# Minibinder design against UPF0102 protein QN062_02035

The target is UPF0102 protein QN062_02035.

Target sequence: MNTQLAARTKNASNPLPDELLEPGLSPRSLGILGESYAEQWLTCRGWTILDRNWHTRYGELDIIATDTEGVIVFVEVKTRRNHRFGHPHEAVDFRKRRNLRRAGSQWLFDRTHCVTHNGVRFDVIGISVLGKTVYVNHVRSAF

Starting binder sequence: MNVGKILSKKERDELIDILFDPHDDTYERVESFLKSSGVSDKKTKRITRKLMLTFVDMMKPLFQ

Predicted structure:
């Protein structure tokens, strides 16, 4: 149903939360709603969500999922309004990259996570809200 | 691999410290740690191999 890396994605299997489109959302609320949208977007693509907002002293893992090939993917979600030219693509700085790997290792080793997997990957999903349209940019192996 | 069902929280944190402290004998350090934590020789070899493969995947994009 969804196209790969689709922009302007709206379809029956990925309903858009009314609140994400509301003007005047705080940055925090926009981020929370963007993460929810990204989760639904991944689920519509056949991914299985394993965990969300998993906190460690090294940072928070936004979404943890398995892709359709059984790879565990740690997903950083970046949500923005009013997409600007020259805005950095979905880069994650060096210190955050190292810290999220420590957090990912803690997740993998936690006694409540019984996971067989075919590898580990770190992705970024960018959610851009322009007017009443939501654009999704999924960058595989982004960091 | 599910070291979470085998190791305590403190032991899992120590394992992460071993993995993230670059050393040319990391494989042997992980094996020694698992054995000292009560993991059988057979499980130690299997778990260590899986951990090192997973860790290579995790570190590959860092480019340091």
């Amino acid at each position: 149903m969804n196209t790969q890396l689709a922009a302007r994605t709206k379809n029956a299997s990925n309903p858009l939360p009314d609140e994400l489109l509301e003007p005047g959302l705080s940055p925090r609320s926009l981020g929370i709603l963007g993460e929810s949208y990204a989760e639904q977007w991944l689920t519509c693509r056949g991914w299985t969500i394993l965990d969300r907002n998993w906190h460690t002293r090294y940072g928070e893992l936004d979404i943890i999922a398995t892709d359709t090939e059984g790879v565990i993917v740690f997903v950083e979600v970046k949500t923005r309004r009013n997409h600007r030219f020259g805005h950095p693509h979905e880069a994650v700085d060096f210190r955050k990259r190292r810290n999220l790997r420590r957090a990912g290792s803690q997740w993998l080793f936690d006694r409540t996570h019984c996971v067989t997997h075919n590898g580990v990957r770190f992705d970024v999903i960018g959610i851009s809200v322009l007017g009443k349209t939501v654009y999704v940019n999924h960058v595989r192996s982004a960091f | 691999m599910n070291v979470g069902k085998i190791l305590s929280k403190k032991e899992r944190d120590e394992l992460i410290d071993i993995l993230f402290d670059p050393h040319d004998d990391t494989y042997e350090r992980v094996e020694s740690f698992l054995k000292s934590s009560g993991v059988s020789d057979k499980k130690t070899k299997r778990i260590t191999r899986k951990l090192m493969l997973t860790f290579v995947d995790m570190m590959k994009p860092l480019f340091q």

All structures and binding effects here are model predictions, and experiments might show otherwise.

## Helices 1 and 3 of the binder

The first candidate applies Asp17Trp to the starting design, the initial template. In helix 1, Asp17 forms a salt bridge with target Arg102. Predicted affinity after the change stands below the template's. No reliable pose emerges, but tryptophan may be too bulky for this polar site.

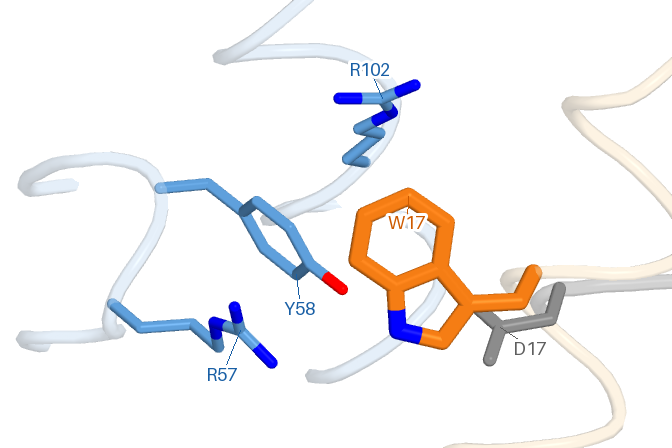
Asp17Trp near target Arg57, Tyr58 and Arg102, with the old side chain gray, the new one orange and target residues blue. Only one of the repeated predictions is pictured each time, with dashes for its possible hydrogen bonds; only those that persist from model to model count as bonds in the text.

Asp57Ser changes a helix 3 residue with no stable target contact. The resulting binder likely ranks alongside the template, which is retained. Serine only grazes target Val120, apparently too lightly to matter.

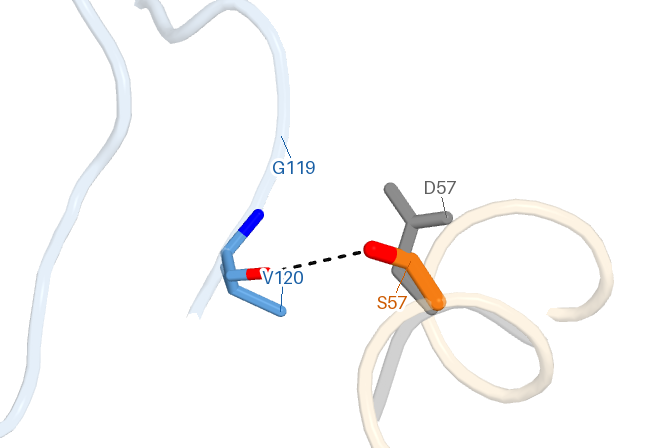
Asp57Ser beside target Gly119 and Val120.

Arg12Gly/Ile16Tyr/Pro61Trp spans both helices. Arg12 lies against target Phe109 and hydrogen-bonds to its backbone, Ile16 rests on target Ser105, Gln106 and Phe109, and Pro61 brushes target Arg101. The combination is predicted to reduce affinity. Its placement is uncertain, and lost arginine contacts cannot be separated from possible crowding by the new rings.

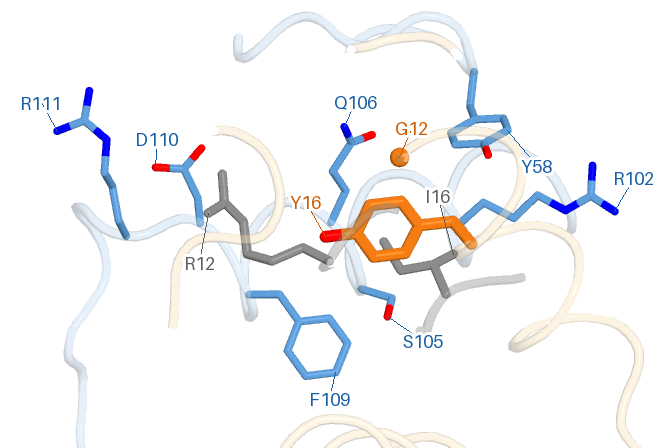
Ile16Tyr and Arg12Gly with target residues including Ser105, Gln106 and Phe109.

Phe20Ser replaces a helix 1 residue that lies against target Arg101 and Arg102 and bonds through its backbone to target Arg98. The computed effect on binding is unfavorable. The new contacts are unresolved, but serine probably cannot cover the arginine side chains as a flat ring does.

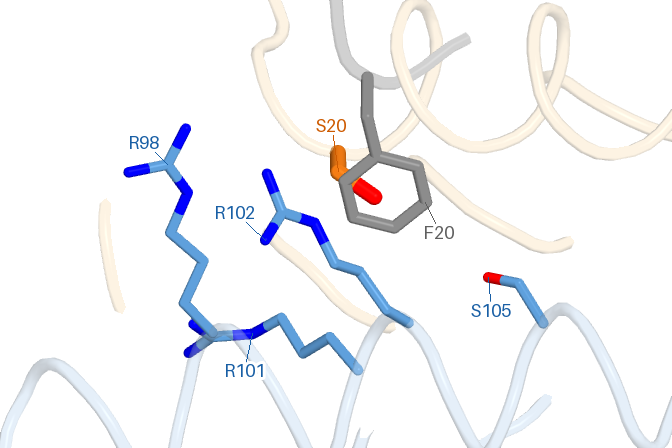
Phe20Ser near target Arg98, Arg101, Arg102 and Ser105.

Ile16Arg puts a charge where isoleucine meets target Ser105, Gln106 and Phe109. The modelled interaction suffers. No dependable pose results, plausibly because a long cation fits poorly in a compact packing site near target arginines.

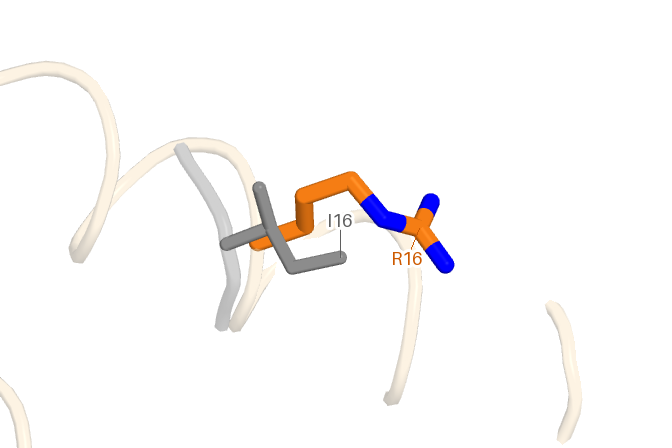
Ile16Arg, with the old binder overlaid on the new pose.

## The N-terminal loop and the helical face

Lys5Leu/Thr54Phe/Asp57Ile makes peripheral positions hydrophobic. Loop residue Lys5 skims target Arg111 and Cys114, while in helix 3 Thr54 grazes target His117 and Asp57 has no steady partner. Predicted affinity falls below the template's. Without a trustworthy pose, the cause remains open.

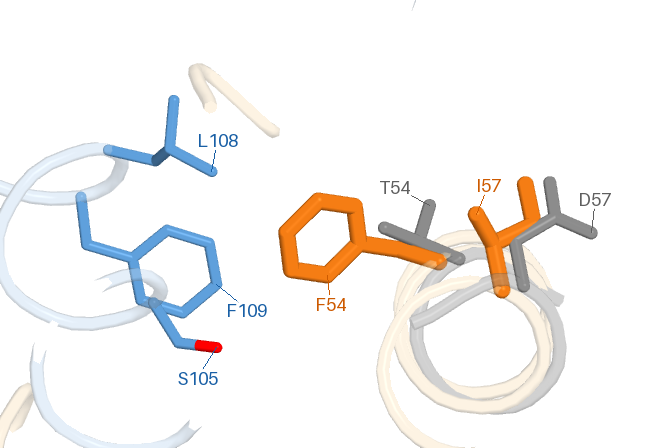
Thr54Phe and Asp57Ile near target Ser105, Leu108 and Phe109, with the old binder overlaid on the new pose.

Asn2Gly/Arg12Met/Leu15Ile/Pro61Leu involves Asn2, which bonds to the backbone of target His113, Arg12 and Leu15, which contact target Phe109, and Pro61, near target Arg101. This binder likely ranks below the template. It cannot be placed reliably, though disturbed packing around target Phe109 is one possible cause.

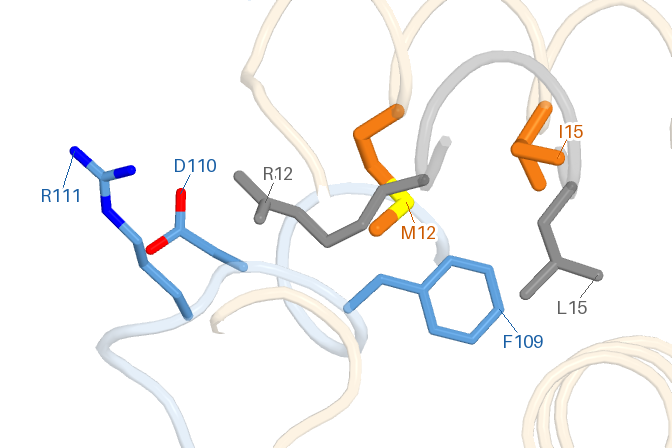
Arg12Met and Leu15Ile beside target Phe109, Asp110 and Arg111.

Asn2His/Ile16Leu/Met59Gln alters the same loop hydrogen bond, the isoleucine against target Phe109, and a helix 3 methionine that brushes target Arg101. The model treats the set as affinity-reducing. The geometry is unresolved, so no single change can be blamed.

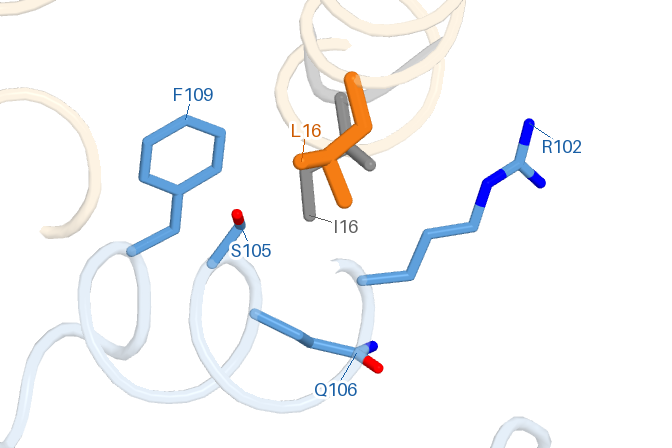
Ile16Leu with target Arg102, Ser105, Gln106 and Phe109.

In Met1Asp/Lys5Arg/Leu15Phe, the outgoing Met1 grazes target Phe109, Lys5 skims target Arg111 and Cys114, and Leu15 sits against target Phe109. The prediction for binding is unfavorable. No clear pose emerges, although a ring at binder position 15 might crowd the target's own.

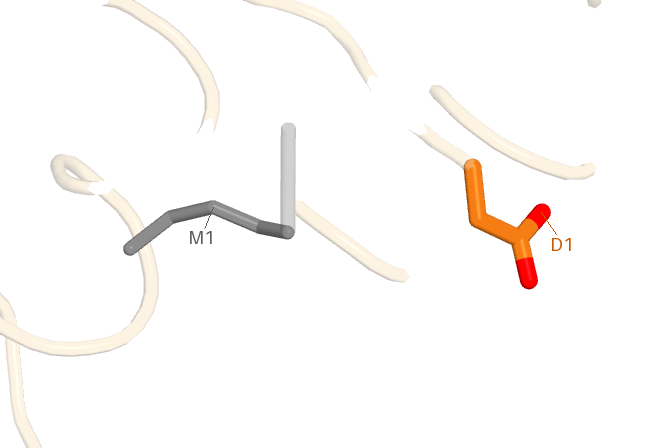
Met1Asp, with the old binder superposed on the new pose.

Phe20Arg exchanges the ring lying against target Arg101 and Arg102 for a cation. The interaction is predicted to weaken. The pose is uncertain and charge repulsion may contribute, but since serine also fares worse, loss of the ring is the simpler inference.

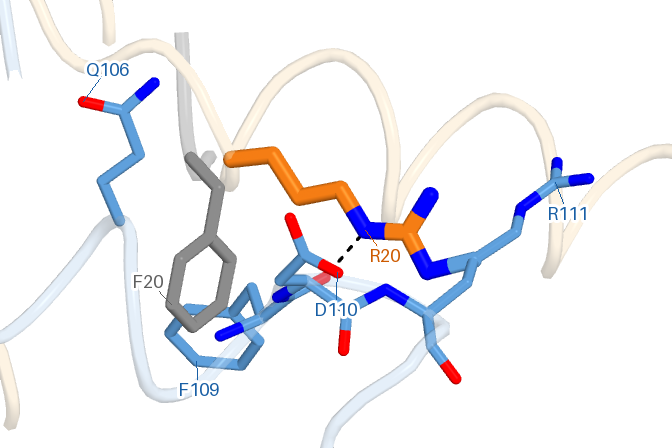
Phe20Arg near target Gln106, Phe109, Asp110 and Arg111, with the old binder overlaid on the new pose.

Glu28Asp/Ile47Gln/Leu51Val/Asp57Ser covers helices 2 and 3. Of the old residues, only Leu51 steadily touches the target, at Phe109. Computed affinity stands level with that of the template, which stays in place. Val51 keeps the contact, and Ser57 grazes target Val120. Binder Arg12 trades target Phe109 for a salt bridge with target Asp110, binder Ile16 gains target Tyr58, and binder Leu62 loses target Arg101. These shifts may roughly cancel.

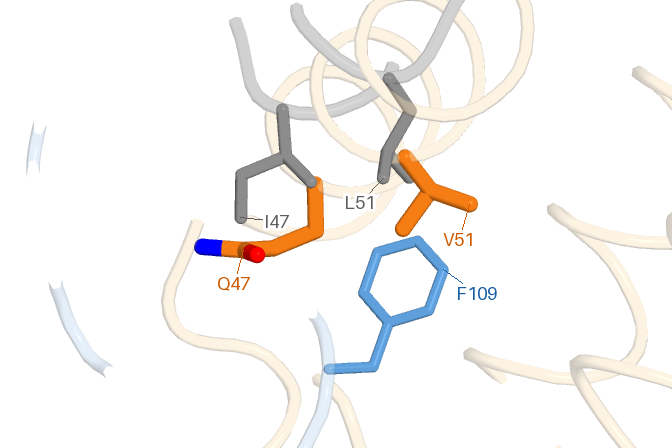
Leu51Val and Ile47Gln with target Phe109.

Val3Leu/Gly4Leu/Asp13Glu/Leu62Pro changes the loop, where Val3 touches target Phe109 and Gly4 bonds to it backbone to backbone. Binder Asp13 hydrogen-bonds to target Gln106, and Leu62 lies along target Arg97, Arg98 and Arg101. The candidate is expected to bind less well than the template. Its contacts are undetermined, but losing glycine could strain the loop, and proline could distort helix 3.

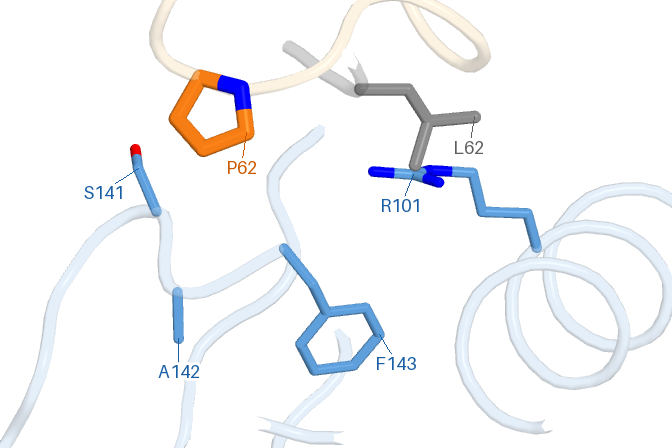
Leu62Pro near target Arg101 and Phe143, with the old binder superposed on the new pose.

Gly4Ser/Arg12Lys/Asp57Lys/Gln64Asn replaces Gly4 and Arg12, which bond to the backbone of target Phe109, along with residues lacking stable contacts. The set is modelled as lowering affinity. No reliable pose is available, so disruption of those bonds is only a possibility.

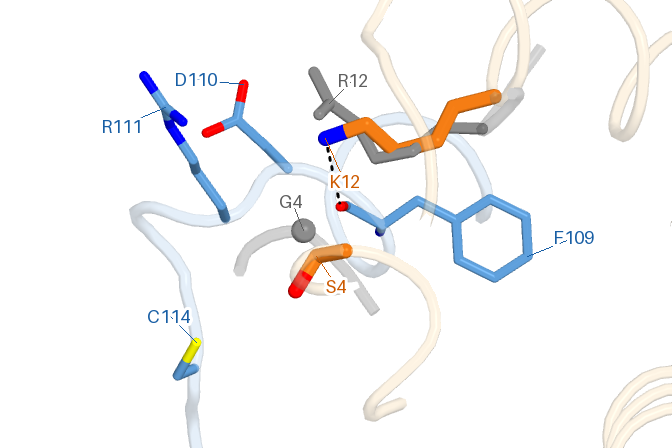
Arg12Lys and Gly4Ser with target Phe109, Asp110, Arg111 and Cys114.

Gly4Ser/Ile16Gln/Met58Phe/Pro61Glu alters Gly4 and Ile16 at target Phe109, and Pro61 near target Arg101. Binder Met58 rests on target Val120 and Phe122, with its backbone bonded to target Arg101. The computed verdict is unfavorable, and the starting design remains the template. The pose is ill defined, though polarity at binder position 16 or a rigid ring at 58 could spoil the packing.

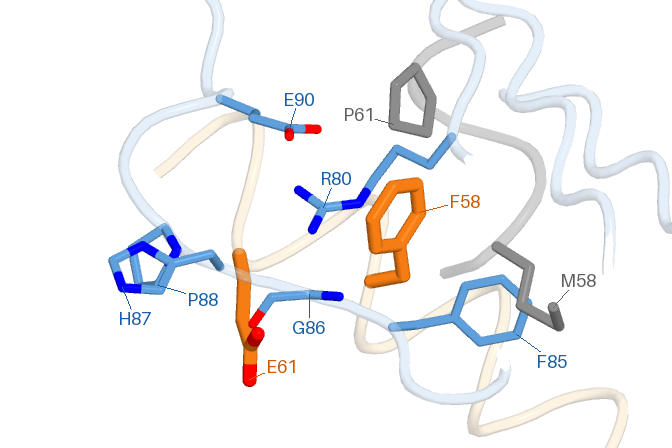
Met58Phe and Pro61Glu near target Phe85, His87 and Pro88, with the old binder overlaid on the new pose.

## The target's arginine-rich helix and its surroundings

Asp17Asn/Leu53Phe/Leu62Glu/Phe63Leu replaces the aspartate paired with target Arg102 and the leucine along target Arg97, Arg98 and Arg101. In helix 3, Leu53 and Phe63 have no steady target partners. The predicted interaction benefits, and this candidate becomes the template.

Binder Glu62 forms salt bridges with target Arg97 and Arg101 while still lying against them. Asn17 only brushes target Tyr58 and Arg102, binder Phe53 and Leu63 make no stable contact, and binder Phe20 loses its bond to target Arg98. Charge pairing by Glu62 is a plausible source of the gain, although it is not tested alone.

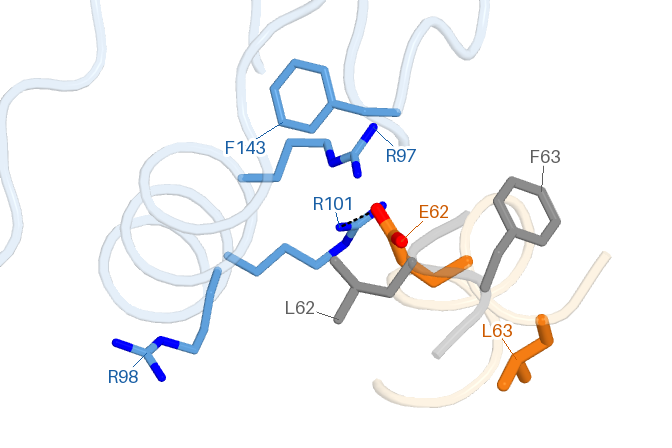
Leu62Glu and Phe63Leu with target Arg97, Arg98, Arg101 and Phe143.

Asp21Glu lengthens a loop residue just after helix 1 that has no stable target contact. Predicted affinity stands above the template's, and the change is carried forward. Glu21 also has no steady partner, while binder Met1 settles against target Phe109 and binder Asn2 loses its bond to target His113. These contacts do not clearly explain the gain.

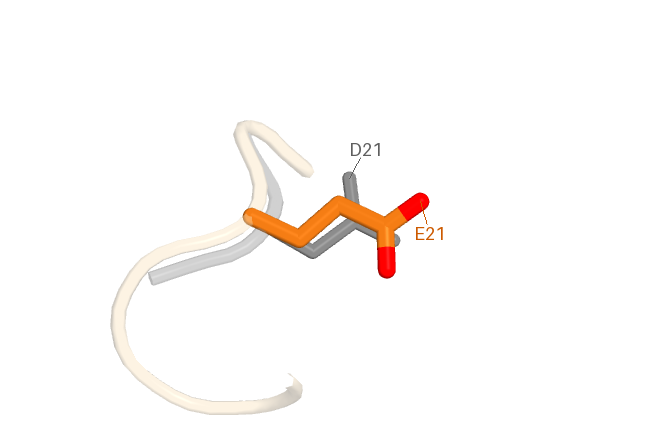
Asp21Glu, with no target residue close enough to draw.

## The target's Val120 strand and Phe109

Asp13Glu/Leu51Val/Asp57Ser acts on a template in which Asp13 hydrogen-bonds to target Gln106 and Leu51 touches target Phe109. Binder Asp57 now rests on target Val120 and bonds to its backbone. The new binder likely ranks above the template, and replaces it.

Glu13 forms a salt bridge with target Arg57, perhaps through its longer reach. Binder Ser57 keeps the backbone bond and lies against target Gly119, while binder Phe53 now covers target His117, Asn118 and Gly119. Val51 only grazes target Phe109, and binder Ile16 and Met58 lose target Arg102 and Gly104, respectively. Leu51Val and Asp57Ser appear earlier in neutral candidates, so the gain may come from the salt bridge or from combining these changes with Phe53.

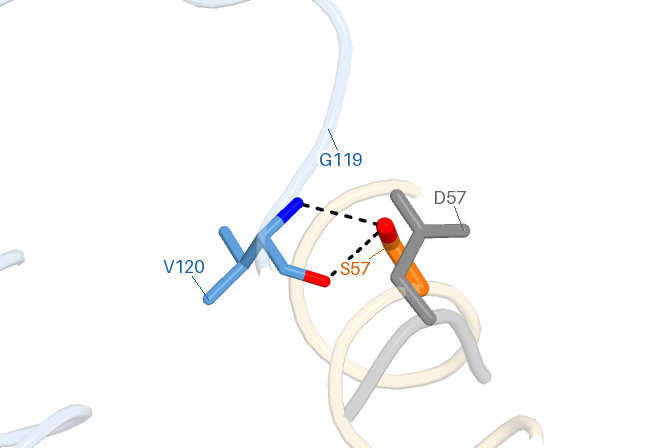
Asp57Ser next to target Gly119 and Val120.

Ile16Leu/Met58Leu/Glu62Leu replaces the isoleucine on target Ser105, Gln106 and Phe109, the methionine on target Val120 and Phe122, and the glutamate bridging target Arg97 and Arg101. The set is predicted to reduce affinity sharply and is not kept.

Leu16 retains the isoleucine's partners. Leu58 keeps target Phe122 but leaves Val120 for the target's Arg101 and Ser105. Leu62 touches target Phe94, Arg97 and Arg101 without salt bridges. Binder Arg12 and Leu15 also lose target Phe109, although binder Asn17, Phe20 and Val51 gain contacts. Lost charge pairing and rearranged packing probably share responsibility.

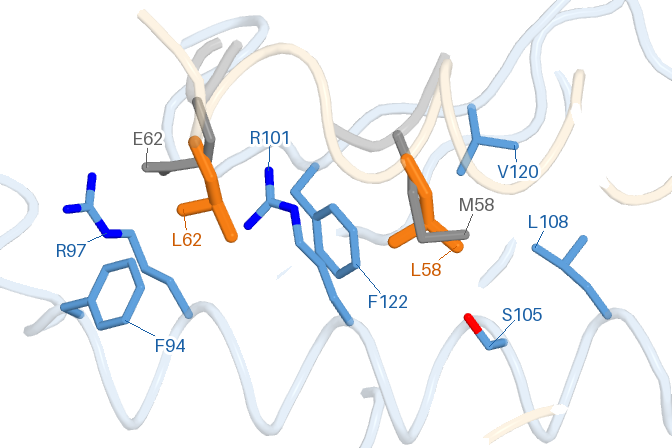
Met58Leu and Glu62Leu with target residues including Arg97, Arg101, Val120 and Phe122.

Val3Leu enlarges a loop residue resting on target Phe109. Its predicted effect on binding is unfavorable, so valine stays. Leucine still touches that residue, but binder Gly4 loses its backbone bond there and binder Lys5 leaves target Cys114. The longer side chain seems to displace the loop.

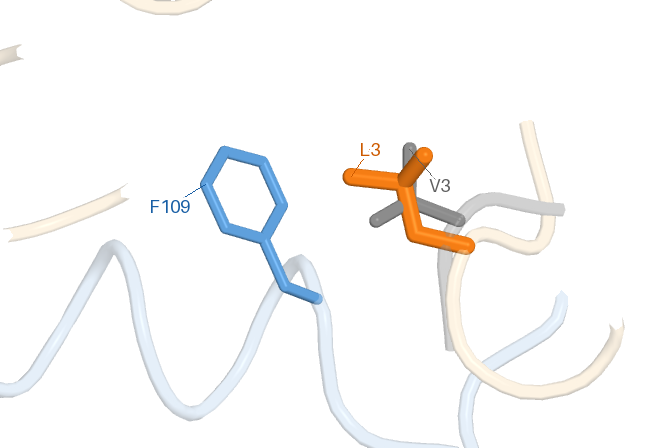
Val3Leu beside target Phe109.

## The whole interface

The best design carries Asp13Glu/Asp17Asn/Asp21Glu/Leu51Val/Leu53Phe/Asp57Ser/Leu62Glu/Phe63Leu. It is predicted to bind far better than the starting design, and its interface is modelled with confidence.

Final binder sequence: MNVGKILSKKEREELINILFEPHDDTYERVESFLKSSGVSDKKTKRITRKVMFTFVSMMKPELQ

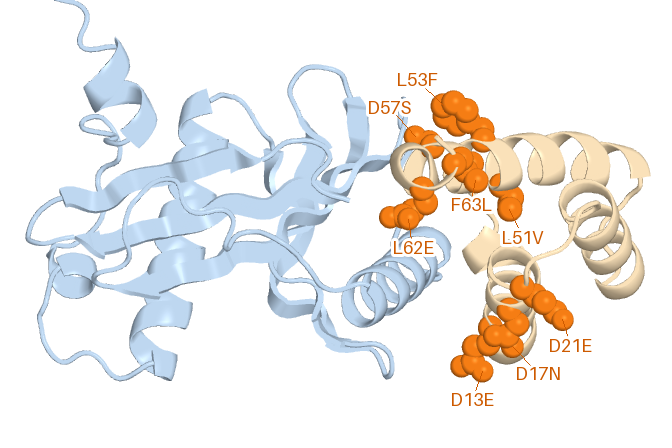
The final complex, with the target pale blue, the binder pale orange and side chains that differ from the start as orange spheres.

The predictions favor a binder that surrounds target Phe109 with aliphatic side chains at Val3, Leu15, Ile16 and Leu19, while Gly4 and Arg12 bond to the target backbone there. They also favor an aromatic ring at binder position 20 against target Arg101 and Arg102.

On evidence from combined changes, the preferred design has glutamates at 13 and 62, the first paired with target Arg57 and the second with target Arg97 and Arg101. Along helix 3, aromatic Phe53 and the small hydrogen-bonding Thr54 and Ser57 follow the target from His117 to Val120, and flexible Met58 reaches target Val120 and Phe122.

Single changes in the binder argue against leucine at 3, arginine at 16, tryptophan at 17, and serine or arginine at 20. Less directly, the predictions disfavor replacing Gly4, Arg12, Leu15 or Met58, or giving up the negative charge at 62.